The target was a zinc-finger domain-containing protein from a Deltaproteobacteria bacterium, annotated as a transcription factor. Its binding site ran from the first helix across short strands and the neighbouring loops.

Target sequence: MTNRETLEVLRKLGPEKVLDGMELCPSCDSLSPCIAMDGETVMHCPVCHDQGMVTVEAADRWRQAMRKLYGMREWPPYPADSR

The starting design, a 94-residue minibinder: GRRLGSSSARGALARRVILDLIAEARARVLAASPERGRRIAEDFVEDFSVFFSPEAERLVRRMLRNAAEINAKSPELARKKLANIIRRSPEANS

The two are predicted to dock like this:
């Protein structure tokens, strides 16, 4: 399906807040899969399964689990990587 | 599903279509060289921007730009990300 054909389908369906309730995976910040220092080993994100996004509910559950295990109040992004 | 809720069902269908297209675009970015991947990402956002809220557009742009960054395959960047993934892993601190 071309981008033009896809836009026509979306136009018939109506504009939506299609990503409401989604956020970047808080574990990998959408930076998975990742190539390790050896240049060959692929590391996969166990939270989003390399999809890059999760629901807000899934992210909240993950943050609560991390807070319970480590006492973290926030899970910062990688500022040098988010550029 | 009732017929009177057709706008809700239409919204759910549009959401599914968009999420599938985003995943496909990300896969194309990951498969491309870094320069080509960035172009694919920018073209996708431009083509679909009329259907994104400003918040959704920022999210998609960041996600696809991050995918293009993976293709850069910098050893320094990989080491930095690996250290941060380990720090964020539940097993690392329990």
């Amino acid at each position: 399906m071309t981008n033009r054909e896809t836009l026509e389908v979306l136009r018939k369906l109506g504009p939506e807040k299609v990503l409401d309730g989604m956020e970047l995976c808080p574990s990998c910040d959408s930076l998975s899969p990742c190539i390790a220092m050896d240049g060959e080993t692929v590391m996969h994100c166990p939270v989003c399964h390399d999809q890059g996004m999760v629901t807000v509910e899934a992210a909240d559950r993950w943050r609560q689990a991390m807070r319970k295990l480590y006492g973290m109040r926030e899970w910062p992004p990688y500022p040098a990587d988010s550029r | 599903g009732r017929r009177l809720g057709s706008s809700s069902a239409r919204g759910a269908l549009a959401r599914r279509v968009i999420l599938d297209l985003i995943a496909e675009a990300r896969a194309r970015v990951l498969a491309a060289s870094p320069e080509r991947g960035r172009r694919i990402a920018e073209d996708f956002v431009e083509d679909f921007s009329v259907f994104f809220s400003p918040e959704a557009e920022r999210l998609v742009r960041r996600m696809l730009r991050n995918a293009a960054e993976i293709n850069a395959k910098s050893p320094e960047l990989a080491r930095k990300k690996l250290a941060n993934i380990i720090r964020r892993s539940p097993e690392a601190n329990s």

Its second and third helices met the target around L7, L10 and V18, while its fourth lay along target L24, M53 and the loop holding D29 and S30. Every structure and binding effect described here was predicted by computer, not measured.

## Step 1: positions 7, 62 and 69

Changing S to V at position 7, R to Q at position 62 and E to K at position 69 left predicted affinity about the same. Binder R62 had packed against target L24 and formed a salt bridge with D29, which neutral glutamine cannot do. The variant's placement was too uncertain to read new contacts, and the starting sequence remained the working design.

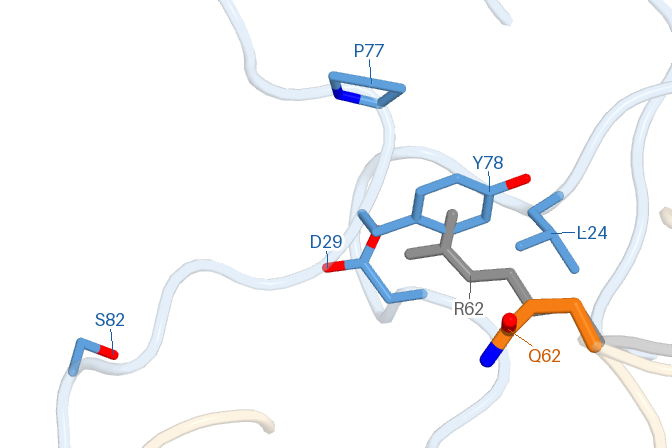
R to Q at position 62 near target L24 and D29, with the old side chain gray, the new one orange and target residues blue. Dashes in these pictures mark polar contacts in a single prediction; the discussion ignores those that don't recur across predictions.

## Step 2: positions 2, 12 and 63

With R to A at position 2, A to R at position 12 and M to L at position 63, computed binding went up. The binder shifted, and its L63 kept methionine's contacts with target L24, G52 and M53 while leaving S30. Less flexible leucine may have suited this greasy patch, though the other substitutions could have contributed without steady contacts. All three were carried forward.

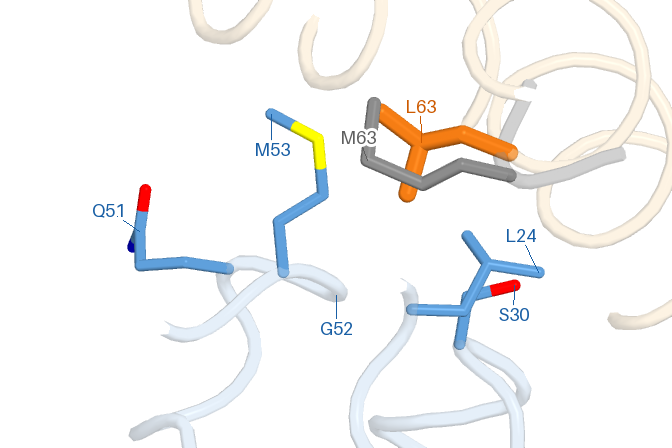
M to L at position 63 beside target L24, S30, G52 and M53.

## Step 3: positions 3 and 70

A variant with R to L at position 3 and I to L at position 70 scored below the working design. Position 3 made no lasting contact either way. Leucine at 70 held target L31 but lost S32, and binder N66 stopped packing against S30. A looser fit along this loop may have been the cost, and the pair was dropped.

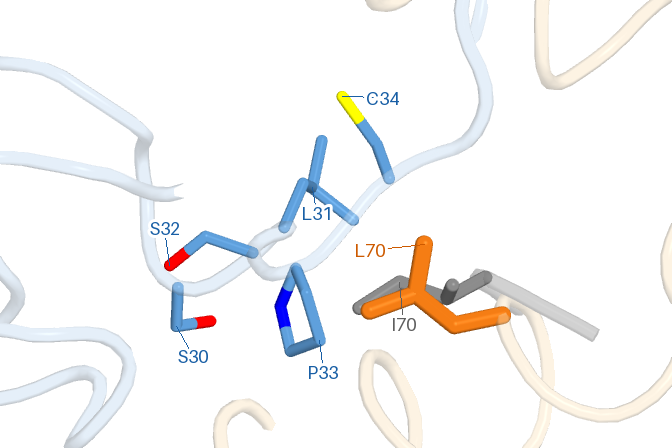
I to L at position 70 near target L31 and S32.

## Step 4: positions 7 and 69

Predicted affinity decreased after S to G at position 7 and E to R at position 69. The new arginine only grazed target L31, and position 7 stayed clear of the target, so the contacts offered little explanation. Glycine might have loosened the binder's first helix. Neither was kept.

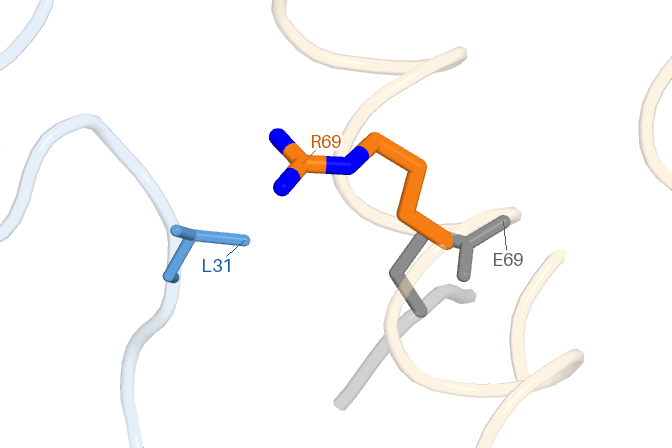
E to R at position 69 near target L31.

## Step 5: positions 3, 18 and 70

Combining R to L at position 3, I to V at position 18 and I to L at position 70 lowered computed binding. Binder I18 had rested on target V18, and I70 on L31 and S32, but the variant could not be placed reliably. Since the step 3 pair had already fallen short, valine could not be singled out. The set was discarded.

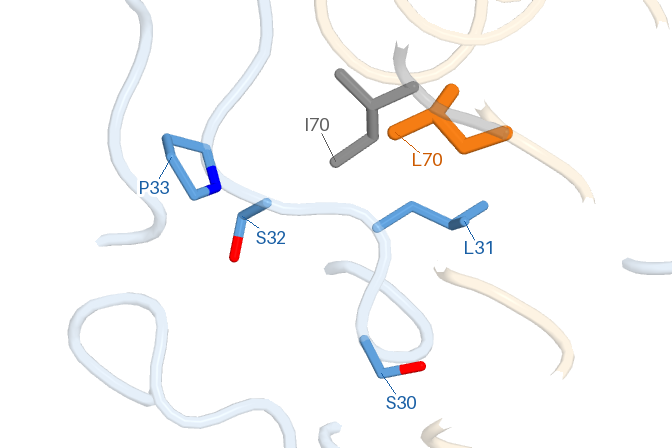
I to L at position 70 alongside target S30, L31, S32 and P33.

## Step 6: positions 10, 51, 66 and 85

Next came R to Q at position 10, F to R at position 51, N to P at position 66 and I to M at position 85. This variant was far less likely to bind, by the model, and was rejected.

No dependable pose emerged, but two substitutions looked costly. Arginine put a charge where binder F51 had covered target L7 and L10. Proline, which disrupts helices, replaced an asparagine that had hydrogen-bonded to target S30 and the D29 backbone.

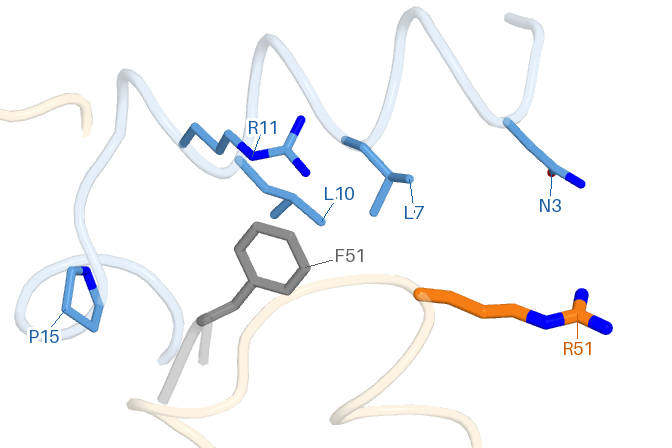
F to R at position 51, overlaid on the earlier pose, near target L7, L10 and R11.

## Step 7: positions 17, 66 and 85

Predicted affinity barely moved with V to H at position 17, N to S at position 66 and I to V at position 85. Histidine kept valine's contact with target T6. Serine still touched S30 but lost asparagine's hydrogen bonds, perhaps offset by new packing on target L7 and L13 as the binder shifted. The working design stood.

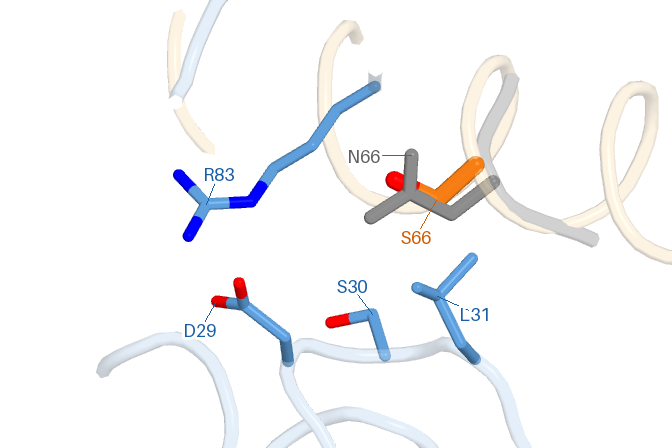
N to S at position 66 beside target D29, S30 and L31.

## Step 8: positions 60, 85 and 88

Computed binding went down with V to L at position 60, I to F at position 85 and R to N at position 88. Position 60 still only brushed target L19. Phenylalanine settled against target S27, but asparagine lost arginine's hydrogen bond to the P26 backbone and its contact with W62. The shifted binder also gave up a hydrogen bond to target D20. These losses may have outweighed the added packing, and nothing was retained.

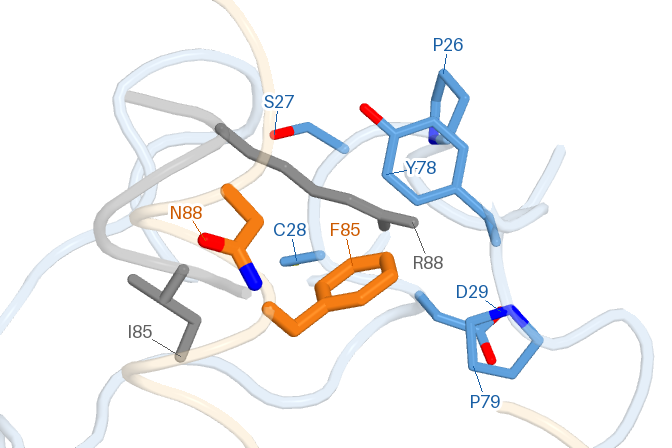
I to F at position 85 and R to N at position 88, with the old binder overlaid on the new pose, near target P26 and S27.

## Step 9: positions 62, 77 and 88

The set of R to T at position 62, L to D at position 77 and R to F at position 88 scored level with the working design and did not replace it. Threonine kept target L24 without the D29 salt bridge, again suggesting that this charge pair was dispensable. Phenylalanine traded target P26 and W62 for Y70, while position 77 had no steady partner.

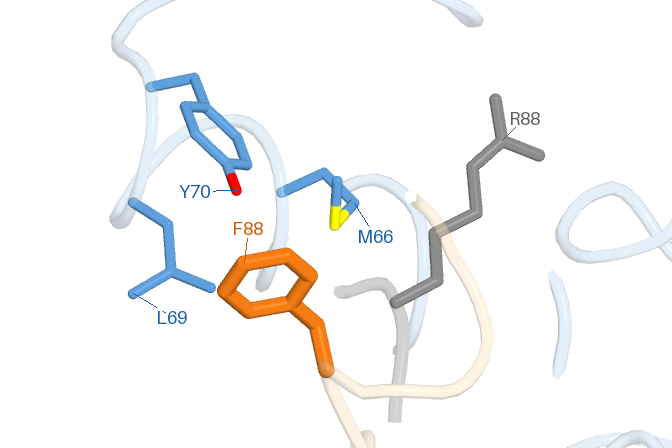
R to F at position 88, with the old binder overlaid on the new pose, near target M66, L69 and Y70.

## Step 10: positions 3 and 69

Pairing R to L at position 3 with E to R at position 69 increased predicted affinity, and both joined the working design. Neither site touched the target steadily, so the benefit was presumably indirect. The pose shifted, bringing binder F48 onto target L10 and binder I85 onto P33. Each substitution had earlier appeared in a losing combination, a reminder that a group's result does not judge every member.

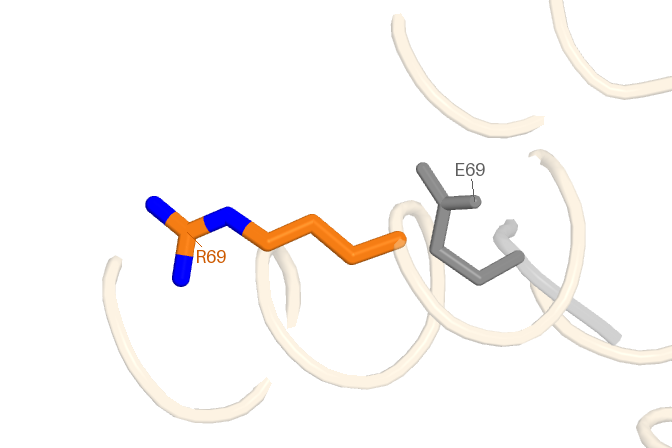
E to R at position 69, with the old binder overlaid on the new pose and no target residue close enough to draw.

## Step 11: positions 51, 77 and 86

Computed binding fell sharply with F to Y at position 51, L to Y at position 77 and I to Y at position 86. Binder Y51 kept target L7, L10 and R11, though its hydroxyl may have suited the leucines poorly. Position 86 exchanged a backbone hydrogen bond to target Q51 for packing on M43, and position 77 stayed out of contact. The cause remained unresolved, and all three were dropped.

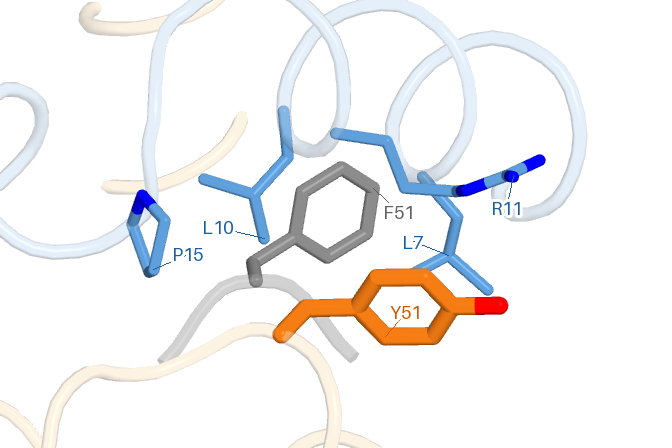
F to Y at position 51, with the old binder overlaid on the new pose, beside target L7, L10 and R11.

## Step 12: positions 26, 52, 59 and 66

With R to N at position 26, F to D at position 52, L to Y at position 59 and N to H at position 66, predicted affinity was much lower. The variant had no trustworthy pose and was set aside.

Asparagine probably lacked the reach that let binder R26 bond to the target backbone at S32 and D50. Aspartate put a charge where F52 had met target L19, and tyrosine may have crowded the leucine's place against target M22, E23, L24 and M53.

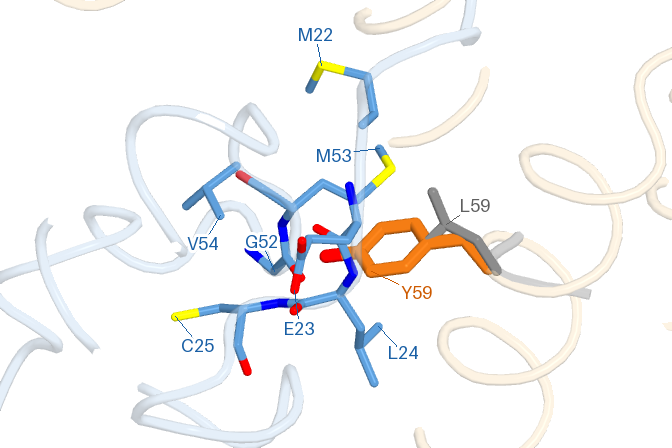
L to Y at position 59, overlaid on the earlier pose, near target M22, E23, L24 and M53.

## Step 13: positions 13, 48 and 88

Introducing L to E at position 13, F to V at position 48 and R to D at position 88 sent computed binding far down. Glutamate lost the leucine's contact with target L13, and valine lost the ring's contacts with target L7 and L10. Position 88 was uninvolved before and after. Giving up both hydrophobic contacts together plausibly explained the drop, and the working design was unchanged.

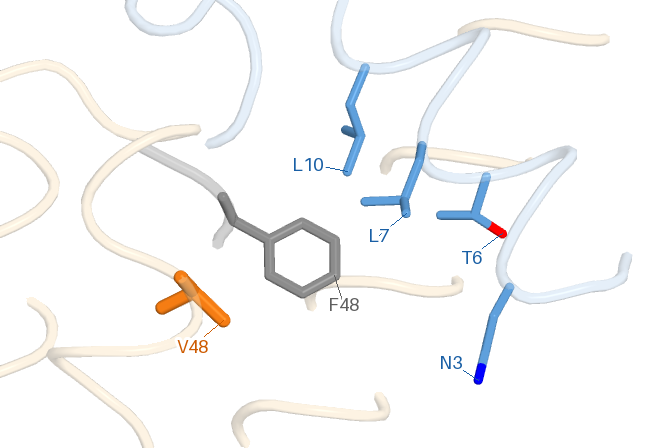
F to V at position 48 near target L7 and L10.

## Step 14: positions 63 and 77

The variant with L to I at position 63 and L to R at position 77 scored far below the working design and was abandoned. Isoleucine kept target G52 and M53 but swapped L24 for S30, and the shifted binder lost its step 10 gains. Branching close to the backbone may have fitted poorly here, although an indirect effect of arginine, which made no steady contact, could not be excluded.

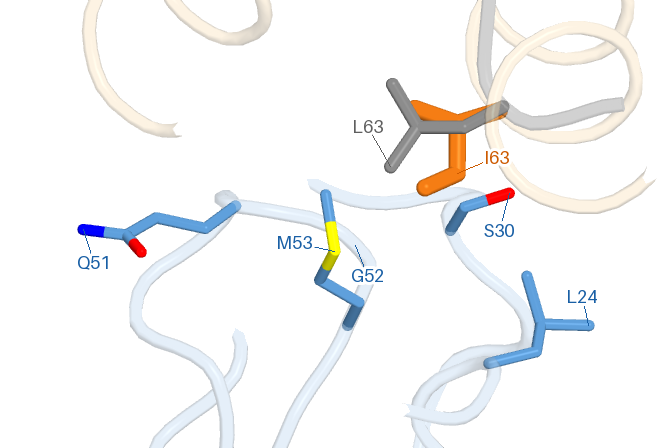
L to I at position 63 beside target L24, S30, G52 and M53.

## Step 15: positions 15, 18, 28 and 48

After R to D at position 15, I to V at position 18, R to E at position 28 and F to H at position 48, predicted affinity was higher. All four were adopted.

Aspartate gave up arginine's hydrogen bonds to the target backbone at V18 and D20, histidine only skimmed L7, and position 28 had no partner. However, the binder resettled, and its smaller valine added target L19 to L10 and V18. Binder L19 reached M53, while K80 and K81 engaged G39 and P33. The new seating apparently outweighed the losses.

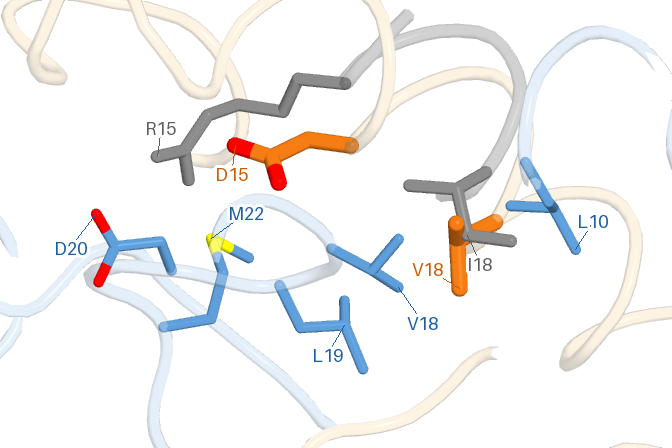
I to V at position 18 and R to D at position 15 near target L10, V18, L19 and D20.

## Step 16: positions 5, 20 and 70

G to S at position 5, D to P at position 20 and I to L at position 70 made the design more likely to bind, by the model, and were kept. Positions 5 and 20 ended without steady contacts, while position 70 moved from target L31 to R83. Elsewhere, binder R12 bonded to the D20 backbone, V17 reached target L10 and I22 reached target L19. These indirect gains may have been responsible.

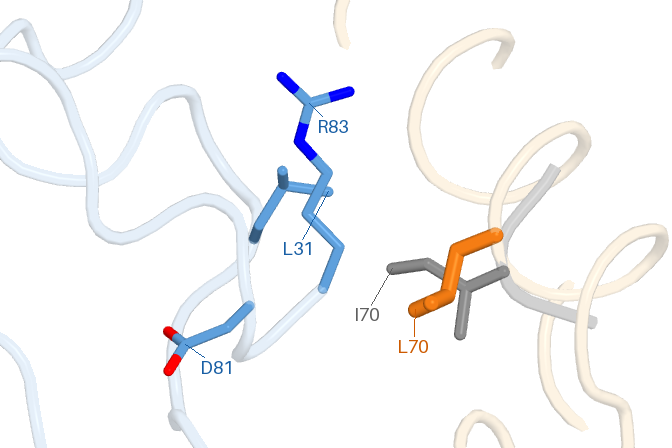
I to L at position 70 near target L31 and R83.

## Step 17: positions 19, 26, 52 and 66

Predicted affinity dropped steeply with L to F at position 19, R to L at position 26, F to Y at position 52 and N to G at position 66. Leucine and glycine lacked the side-chain groups that had hydrogen-bonded to target D29, S30, S32 and D50. The other substitutions enlarged residues resting on target M53 and V18. With the pose uncertain, blame could not be divided, and none was kept.

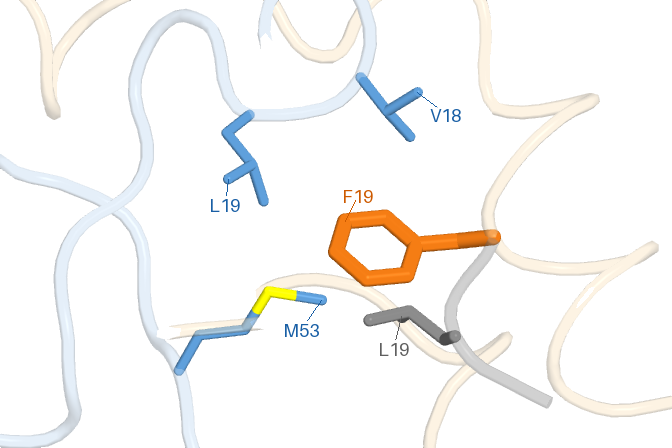
L to F at position 19 beside target V18, L19 and M53.

## Step 18: positions 18, 19 and 59

Trying V to L at position 18, L to F at position 19 and L to W at position 59 greatly reduced computed binding. Leucine left target L10 and L19 while gaining L7, phenylalanine moved from M53 to M22, and tryptophan lost target L19 and M22. Each larger side chain gave up an existing partner as the binder shifted, suggesting an overfilled interface. The variant was rejected.

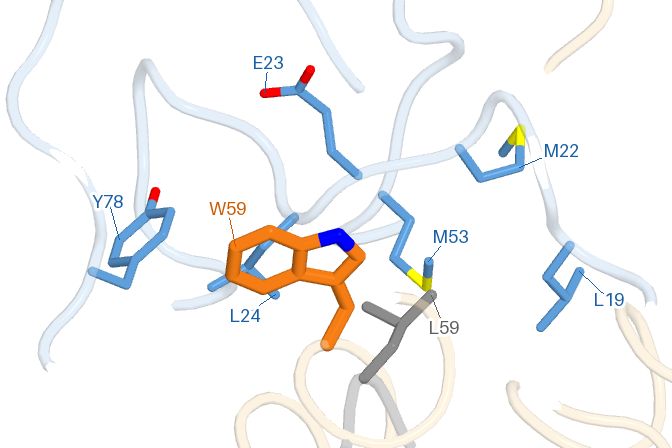
L to W at position 59 near target L19, M22, L24 and M53.

## Step 19: positions 19, 26, 66 and 80

A design with L to M at position 19, R to Q at position 26, N to D at position 66 and K to L at position 80 scored far lower and was not adopted.

Methionine kept target M53 and added M22, but the polar contacts suffered. Glutamine bonded to the target backbone at Q51 in place of S30, S32 and D50. Aspartate held S30 but lost the D29 backbone, and leucine traded I35 and a hydrogen bond to G39 for V42. Weaker anchoring to these loops was a plausible cause.

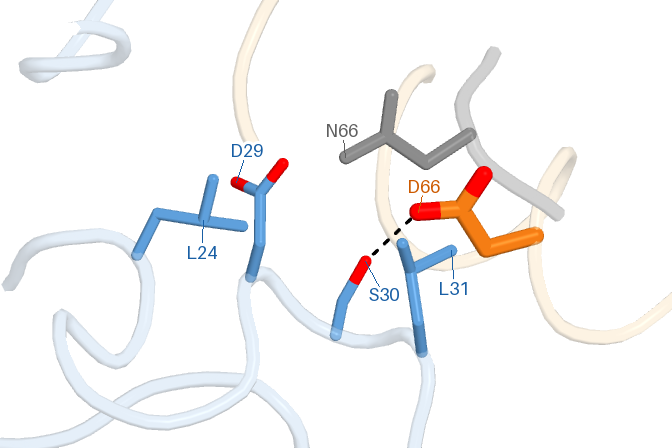
N to D at position 66 beside target D29, S30 and L31.

## What the predictions favored

The best design came from step 16 and carried the substitutions of steps 2, 10, 15 and 16. It scored far above the start, with a confidently modelled interface.

Its sequence: GALLSSSSARGRLADRVVLPLIAEARAEVLAASPERGRRIAEDFVEDHSVFFSPEAERLVRRLLRNAARLNAKSPELARKKLANIIRRSPEANS

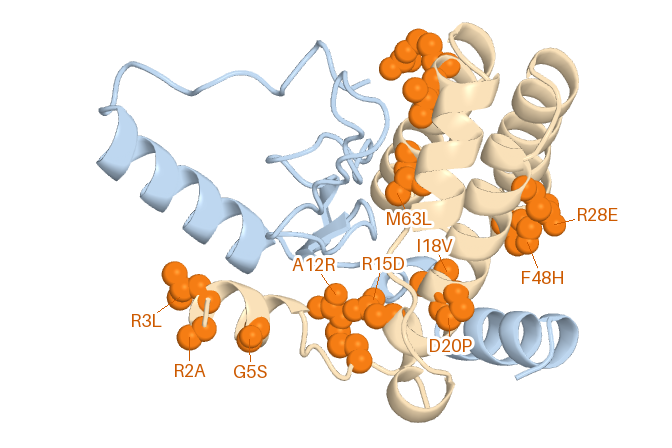
The final complex, with the target pale blue, the binder pale orange and side chains that differ from the start as orange spheres.

The predictions favored a hydrophobic centre built from modest side chains. Binder V18 and I22 sat against target L19, while binder L19, L59 and L63 gathered around target M53, the last two also covering L24. Phenylalanines suited positions 51 and 52, facing the target's first helix and V18.

Around that centre, the model favored hydrogen-bond donors that could reach the target's loop backbone: binder R26 to S30, S32 and D50, N66 to D29, and K80 to G39. Every variant replacing R26 fared much worse, although each also changed N66. Serine at 66 was tolerated in one combination, as was losing the salt bridge from binder R62.

Because substitutions came in groups, these preferences remained inferences. The predictions argued against aromatic bulk at binder positions 19 and 59, isoleucine at 63, charged or hydroxyl-bearing replacements at 51 and 52, and shorter, uncharged side chains at 26.